Mutating a minibinder against phosphoribosylglycinamide formyltransferase 1

The surface that this binder covers is built mostly from helices, with nonpolar side chains in the middle and polar and charged ones around them. It belongs to phosphoribosylglycinamide formyltransferase 1 from the Microgenomates group. All structures and binding effects described here are computed predictions, not measurements.

Target sequence: MKIAFYGGQSTGMIVLLNLIAKGHNIRAVFCEDEKIEKIAEEFNLQIFPKHKLDDQELIEKLAKQIDLLLCCHGKKIFSPHLVKSIPCINIHPCLYKYKGAKPILRLINDGVNKASVASHWMTEKVDGGKVIVEKFIRIDSIKNKVEADVYNDLYPLYIEVVNATLAKIHRHA

Starting binder, 70 residues: MTSDEKELLKFIDFLAKVYNGEIDPGKPPKKIKKSSFKKAIKLAKKVFPDFSEEEIKKLAEKKYGKYVKD

Here is the predicted structure of the unmutated complex.
Amino acid sequence: MKIAFYGGQSTGMIVLLNLIAKGHNIRAVFCEDEKIEKIAEEFNLQIFPKHKLDDQELIEKLAKQIDLLLCCHGKKIFSPHLVKSIPCINIHPCLYKYKGAKPILRLINDGVNKASVASHWMTEKVDGGKVIVEKFIRIDSIKNKVEADVYNDLYPLYIEVVNATLAKIHRHA
Amino acid sequence: MTSDEKELLKFIDFLAKVYNGEIDPGKPPKKIKKSSFKKAIKLAKKVFPDFSEEEIKKLAEKKYGKYVKD
């Protein structure tokens, strides 16, 4: 499977490193931040600035070369052209309850101890596509934690969800 | 330990295992080549520029030094 990646932050870094470790065929990396860019440079991956996700000619060329665009903590809203041109999957924490912005801060503020990581197809609606995989974890004393602590607890679940999602997409009917 | 230090250490952990050729970097390390450990520290300095080289080396050695081999 030929993959393009778009992402940022600590979770994006960990997911990208896992894709590299597993030997996935990564054809393009769109970088949300400099941390992702520096990783992609180190591993000799093809790098594009994130605004190139709006470059219709580039996206049409990539659609012939890649099977999937995997997004993990990319902030850019995908155009209708992009989501129609390439199958796009997003990884989002606590999608079952907290679609949209700041899902982990909202989880903490509500005192909800049930957390998750989910993969879902991307459509024109933010976080609106069909869920592919969602896995849950209990995080005790959630109100006593800061956002970074919760992400630190979720990192293994991000890896499990990404691996399960890619395996599921490879299945034959 | 600060949130930034936790993030740095998680990054070093995954990265050292990737350089060591491990396909499941989420698993605990058994042994890590010295060269893999050095590469992880080198990239970590670039990715986390707010940490000094001395801070990165101290944190990485404390947590992973017992897994490093020649």
């Amino acid at each position: 499977m030929k993959i393009a990646f778009y992402g940022g932050q600590s979770t994006g870094m960990i997911v990208l490193l896992n894709l590299i470790a597993k030997g996935h065929n990564i054809r393009a990396v769109f970088c949300e931040d400099e941390k992702i860019e520096k990783i992609a440079e180190e591993f000799n991956l093809q790098i594009f600035p994130k605004h190139k996700l709006d470059d219709q000619e580039l996206i049409e060329k990539l659609a012939k070369q890649i099977d999937l665009l995997l997004c993990c903590h990319g902030k850019k809203i995908f155009s209708p052209h992009l989501v129609k041109s390439i199958p796009c999957i997003n990884i989002h924490p606590c999608l079952y309850k907290y679609k949209g912005a700041k899902p982990i801060l909202r989880l903490i503020n509500d005192g909800v101890n049930k957390a998750s990581v989910a993969s879902h197809w991307m459509t024109e609606k933010v976080d609106g596509g069909k869920v592919i995989v969602e896995k849950f974890i209990r995080i005790d004393s959630i109100k006593n934690k800061v956002e970074a602590d919760v992400y630190n607890d979720l990192y293994p679940l991000y890896i499990e969800v990404v691996n399960a999602t890619l395996a599921k997409i490879h299945r034959h009917a | 330990m600060t949130s930034d230090e936790k993030e740095l250490l998680k990054f070093i952990d995954f990265l050292a295992k990737v350089y060591n050729g491990e396909i499941d970097p989420g698993k605990p390390p058994k042994k890590i080549k010295k060269s893999s450990f050095k590469k992880a520290i080198k990239l970590a300095k670039k990715v986390f520029p707010d940490f000094s080289e001395e801070e990165i080396k101290k944190l990485a050695e404390k947590k992973y030094g017992k897994y490093v081999k020649d």

The binder's first helix lays F11, F14, L15 and V18 across the target's M13, I14, L17, I39, F43 and I159. The following loop reaches target A21 and K22, and the second helix lies beside target K35, K38 and E42. Each trial mutates the best design so far, called the reference, and is compared with it.

Trial 1 makes E7L and I23F, which are likely to be highly detrimental to binding. In the first helix, E7 forms a hydrogen bond with target S10 and a salt bridge with K35. Leucine can make neither, and rests against target S10, M13 and Y155. In the loop, F23 presses on target A21 and K22, which isoleucine only grazes. Either the lost polar bonds or the added bulk could be responsible. The starting design remains the reference.

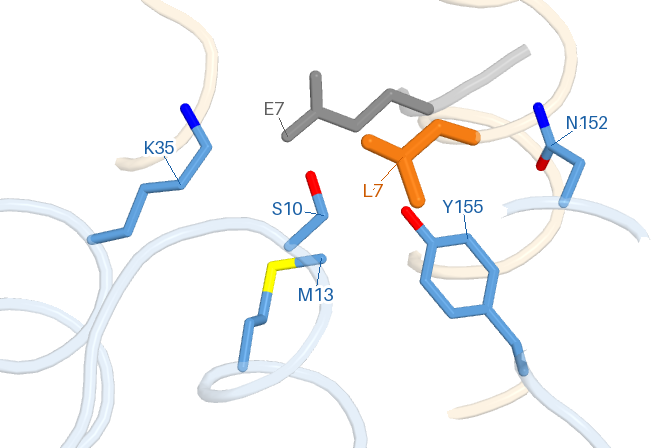
E7L, with the old side chain in gray, the new one in orange, and target S10, M13, K35, N152 and Y155 in blue. Each close-up shows one of several predicted models, with close polar atoms joined by dashes; the text goes by what most predictions agree on, which may be fewer bonds.

Trial 2 makes F11L and I23S, and the prediction is an improvement. In the first helix, L11 keeps target M13 but gives up the ring's contacts with L17 and I39, while binder V47 and F48 also settle against M13. In the loop, S23 gains a backbone hydrogen bond with target K22. The smaller residues may let the binder sit more snugly, though their effects cannot be separated. Both are carried forward.

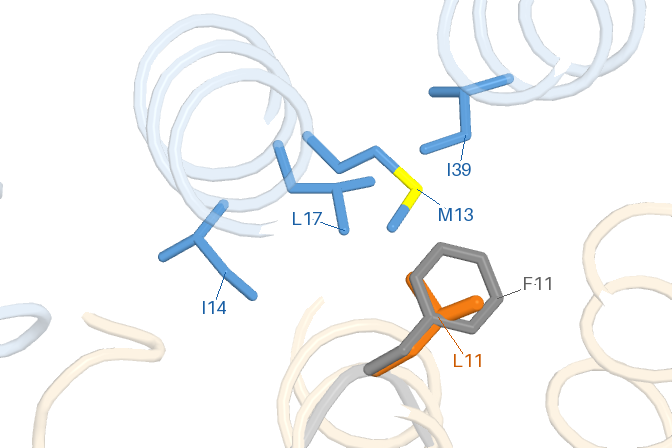
F11L among target M13, I14, L17 and I39.

Trial 3 makes K10Q and L15I, and one would expect this variant to bind more weakly than the reference. Both positions are in the first helix. Q10 stays on target Y155 but loses I14, and I15 stays on target L17 but loses F43. Binder F48 also leaves target M13. The thinner packing seems to outweigh a new hydrogen bond from binder S3 to target D149, and the reference stands.

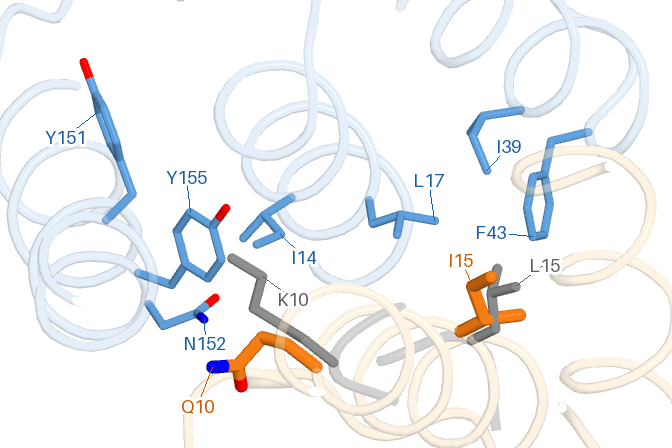
K10Q and L15I, with target residues including I14, L17, F43 and Y155.

In trial 4, K6S and V47R are likely to harm binding severely. Serine removes the first helix's salt bridge to target D149. In the second helix, a long, charged arginine replaces a valine that lies against target M13 and K35. The binder adopts a different pose, with R47 at target A21, which suggests that the original arrangement cannot absorb both changes. Neither is kept.

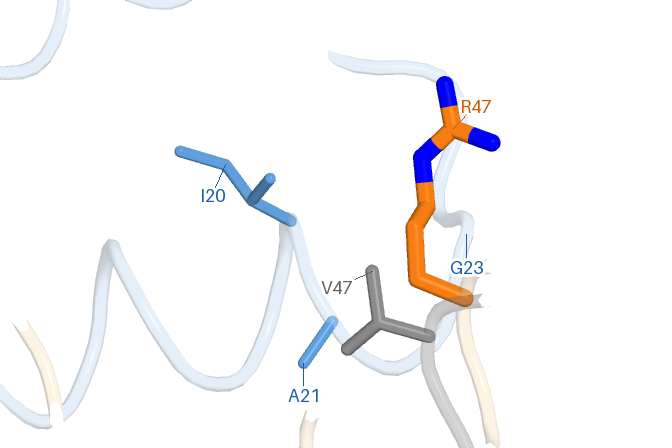
V47R near target I20, A21 and G23, with the old binder laid onto the new pose.

Trial 5, E7S with E22D, amounts to a neutral change in predicted binding. S7 preserves the hydrogen bond to target S10 but has no salt bridge to K35. Loop position 22 only brushes target A21 with either acid. The salt bridge therefore looks dispensable, at least while a small polar residue maintains the hydrogen bond. The reference is unchanged.

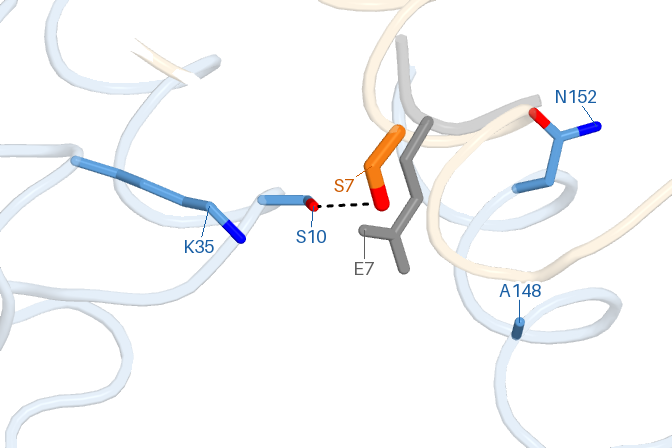
E7S with target S10, K35, A148 and N152.

Trial 6 makes K6N and E22V, and the variant is expected to bind about as tightly as the reference. N6 gives up the salt bridge to target D149 and scarcely reaches N152. V22 remains at the fringe, and binder S23 loses its hydrogen bond to target K22. Polar bonds at an interface's edge compete with water, which may explain why these losses cost so little. Neither mutation is retained.

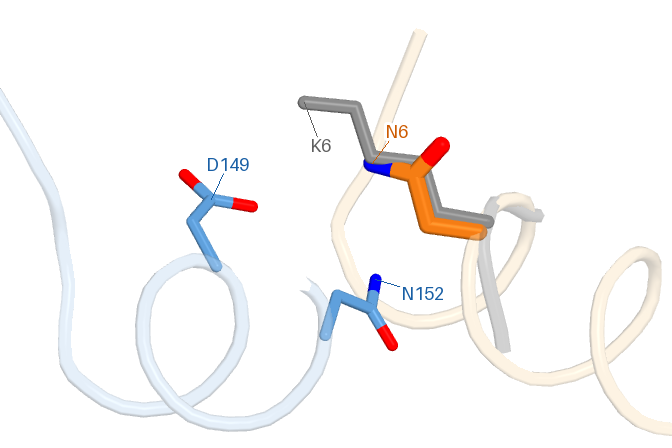
K6N beside target D149 and N152.

In trial 7, P25L and G26T are likely to benefit binding. Proline 25 touches only target A21, whereas leucine extends to L17 and N18 as well. Glycine 26 has no lasting contact, whereas threonine meets target P156 and I159. Together they appear to extend the loop over more of the largely nonpolar surface beside the first helix. Both enter the reference.

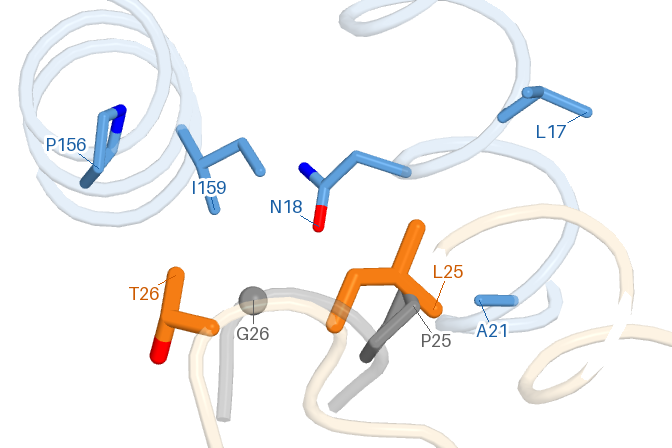
P25L and G26T with target L17, N18, A21, P156 and I159.

Trial 8 makes S23W and L25W, and the prediction is a large setback. W23 trades the backbone hydrogen bond for packing against target A21 and K22. W25 leaves the leucine's site for target P156 and I159, and binder T26 loses both of those partners. Two large rings are probably more than the loop can fit in its existing arrangement, and both are discarded.

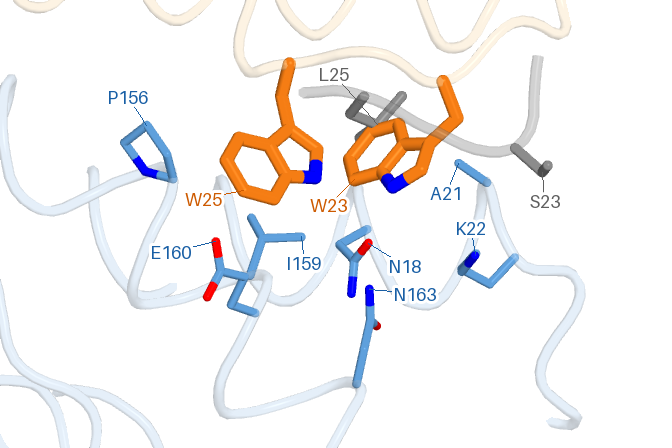
L25W and S23W, with target residues including N18, A21, K22, P156 and I159.

Trial 9 makes E7R and L25P, and one would expect far weaker binding. The binder shifts to another pose, in which R7 skims target I20, A21 and G23, and P25 lies on target M13. Reversing the charge near target K35 could cause repulsion, and restoring proline removes the leucine's reach to target L17 and N18. Either may unseat the binder. The reference stays.

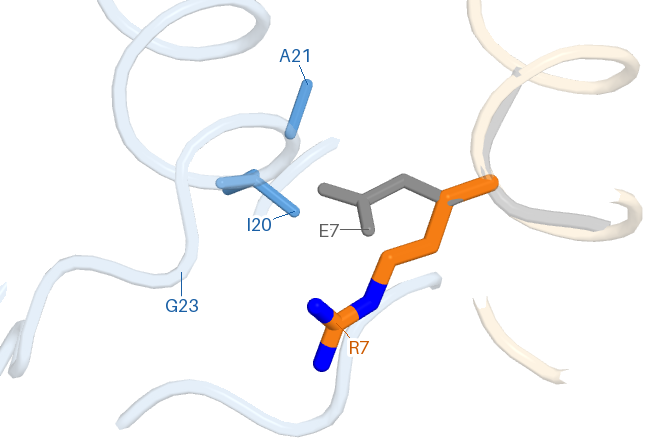
E7R near target I20, A21 and G23, with the old binder superimposed on the new pose.

In trial 10, E7Y, L15E and L25I are likely to be very damaging to binding. Y7 abandons target S10 and K35 for F43, E15 loses hold of the target, and I25 moves to target M13 and I39. A carboxylate is costly to bury against a residue such as target L17, so L15E is a plausible cause, but the other mutations may contribute. None is kept.

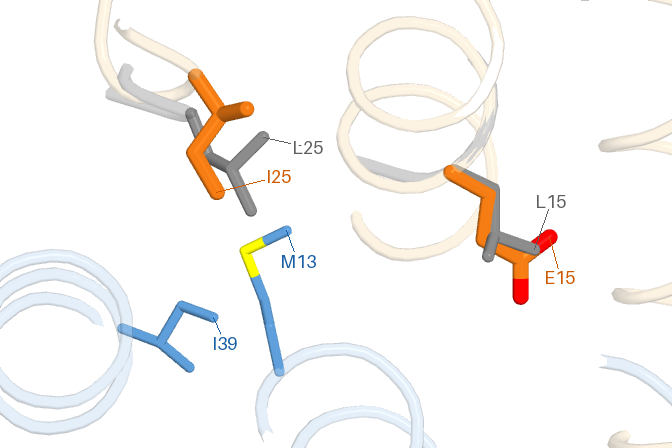
L25I and L15E with target M13 and I39, the old binder overlaid on the new pose.

Trial 11, F14I with E22D, comes out neutral in the prediction. The first helix's phenylalanine contacts target I14 and I159, and the isoleucine replacing it finds target L17 and Y155. D22 again hardly engages target A21. One set of hydrophobic contacts seems to substitute for another, so an aromatic ring is apparently not essential here. The reference keeps F14 and E22.

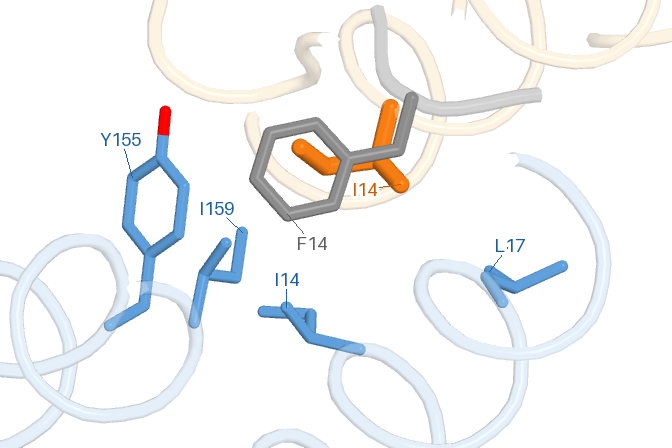
Binder mutation F14I among target I14, L17, Y155 and I159.

Trial 12 makes S23F and L25D, and the variant is expected to bind much more weakly. F23 leans on target A21 and K22 without the serine's hydrogen bond. D25 leaves target L17, N18 and A21 for I159, a poor partner for a charge, and binder T26 loses its contacts. The pattern resembles trial 8, again with both loop positions changed, so neither can be blamed alone. Both mutations are dropped.

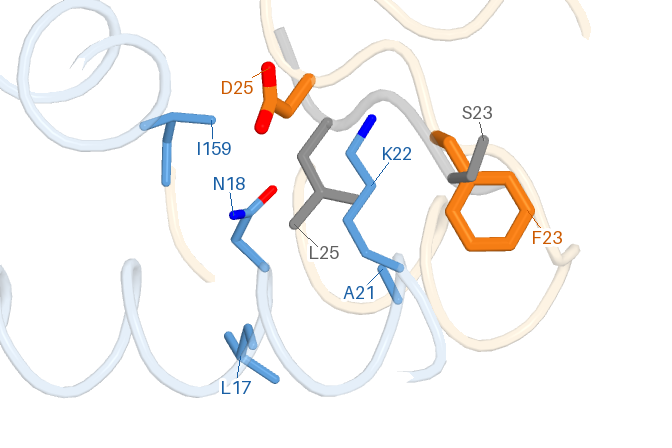
L25D and S23F with target L17, N18, A21, K22 and I159.

In trial 13, F14R and L43F are likely to be strongly detrimental to binding. R14 holds target I14 but loses I159. In the second helix, the new phenylalanine keeps target I39 and E42 and adds K38. Elsewhere, binder T26 parts from target P156, and binder F48 from target K35. Placing a charge in the nonpolar center is the more obvious liability, although the larger ring may also disturb the fit. The reference stands.

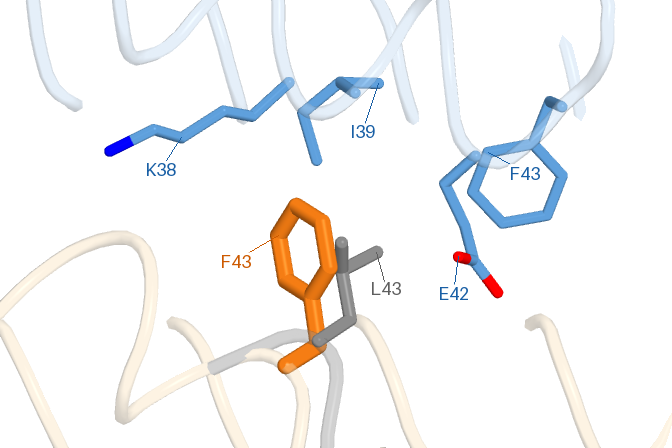
Binder mutation L43F beside target K38, I39, E42 and F43.

Trial 14 makes Y19F and T26F, a predicted setback. Removing the hydroxyl at position 19, late in the first helix, preserves packing with target E42 and F43 but deletes the hydrogen bond to E42. F26 adds target Y155 to its partners, while binder F14 loses target I159. The new ring may compete with F14, or the hydrogen bond may matter. Neither mutation goes forward.

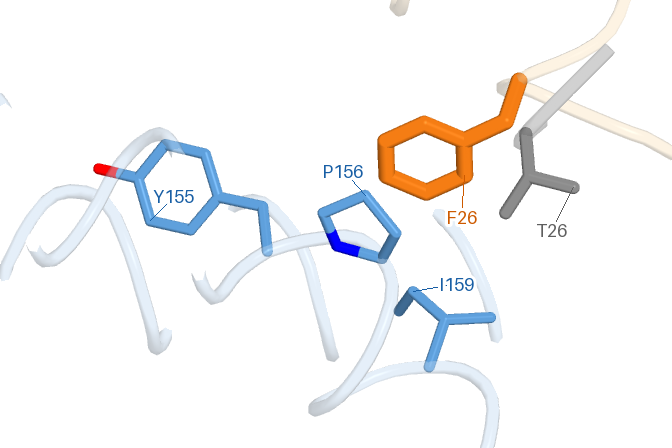
T26F with target Y155, P156 and I159.

Trial 15 makes K10Q, L15I and K57E, and one would expect tighter binding than the reference. Q10 forms hydrogen bonds with both the backbone and side chain of target N152, and I15 holds target L17. Binder S3 engages target A148, D149 and N152, while the salt bridges from binder K6 and E7 disappear. E57, in the third helix, makes no stable contact with the target. The first two mutations fare worse in trial 3, so the difference presumably comes from the altered loop, from K57E or from both, and the contacts do not settle which. All three are kept.

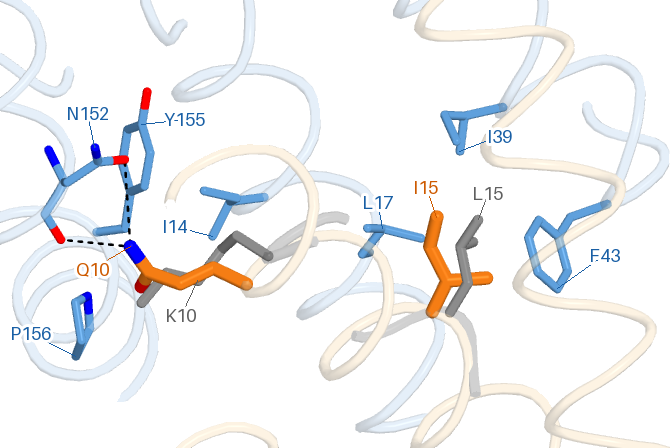
K10Q and L15I, with target residues including I14, L17, N152 and Y155.

In trial 16, Q10L and V47W are likely to weaken binding. Leucine still touches target N152 but cannot make the amide's hydrogen bonds. W47 keeps target M13 and exchanges K35 for K38 and I39, while binder L43 loses I39. The tryptophan seems to gain partly at a neighbor's expense, and the lost polar bonds may add to the cost. Neither is kept.

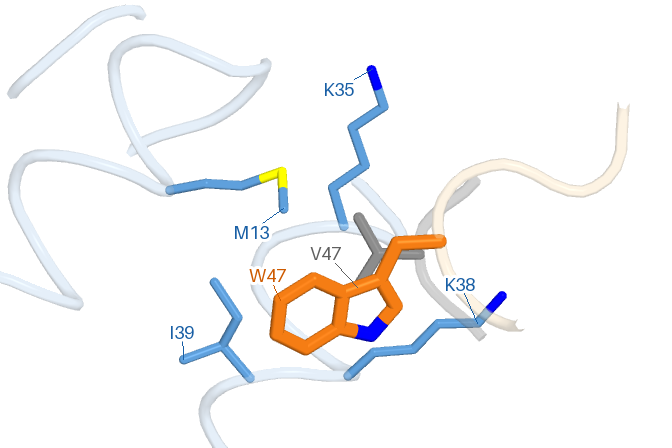
V47W among target M13, K35, K38 and I39.

The best design overall is that of trial 15, carrying K10Q, F11L, L15I, I23S, P25L, G26T and K57E. It is predicted to bind far better than the start, and its interface is modelled with confidence.

Final binder: MTSDEKELLQLIDFIAKVYNGESDLTKPPKKIKKSSFKKAIKLAKKVFPDFSEEEIEKLAEKKYGKYVKD

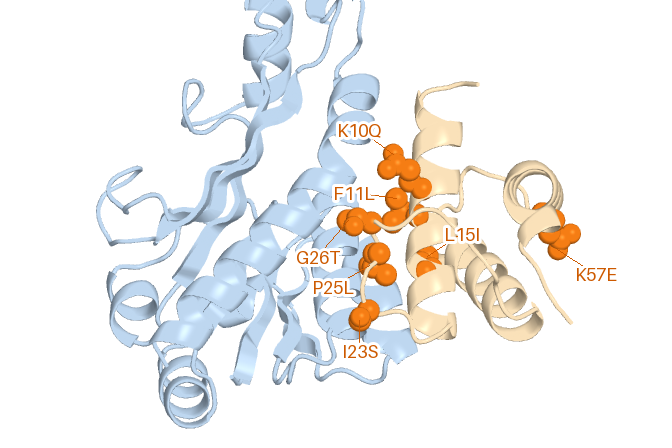
The final complex, with the target in pale blue, the binder in pale orange and side chains that differ from the start as orange spheres.

For this target, the predictions favor hydrophobic side chains at binder positions 11, 14, 15 and 18, covering target M13, I14, L17, F43 and I159, with support from binder L43, V47 and F48. In the loop they favor a small serine at 23, leucine at 25 against target L17, N18 and A21, and a compact threonine at 26 against target I159. Around this center, the favored design places hydrogen bonds from binder S3 and Q10 to target N152, from binder position 7 to target S10, and from binder Y19 to target E42. The salt bridges from binder positions 6 and 7 appear optional, and position 22 seems tolerant.

The predictions disfavor designs with charges at binder positions 14, 15, 25 or 47, large aromatic rings at 23, 25, 26 or 47, or a residue at 7 that loses the bond to target S10. These warnings come from combined mutations, so each is an inference, but together they point to a closely fitted nonpolar center with hydrogen bonds at its edges.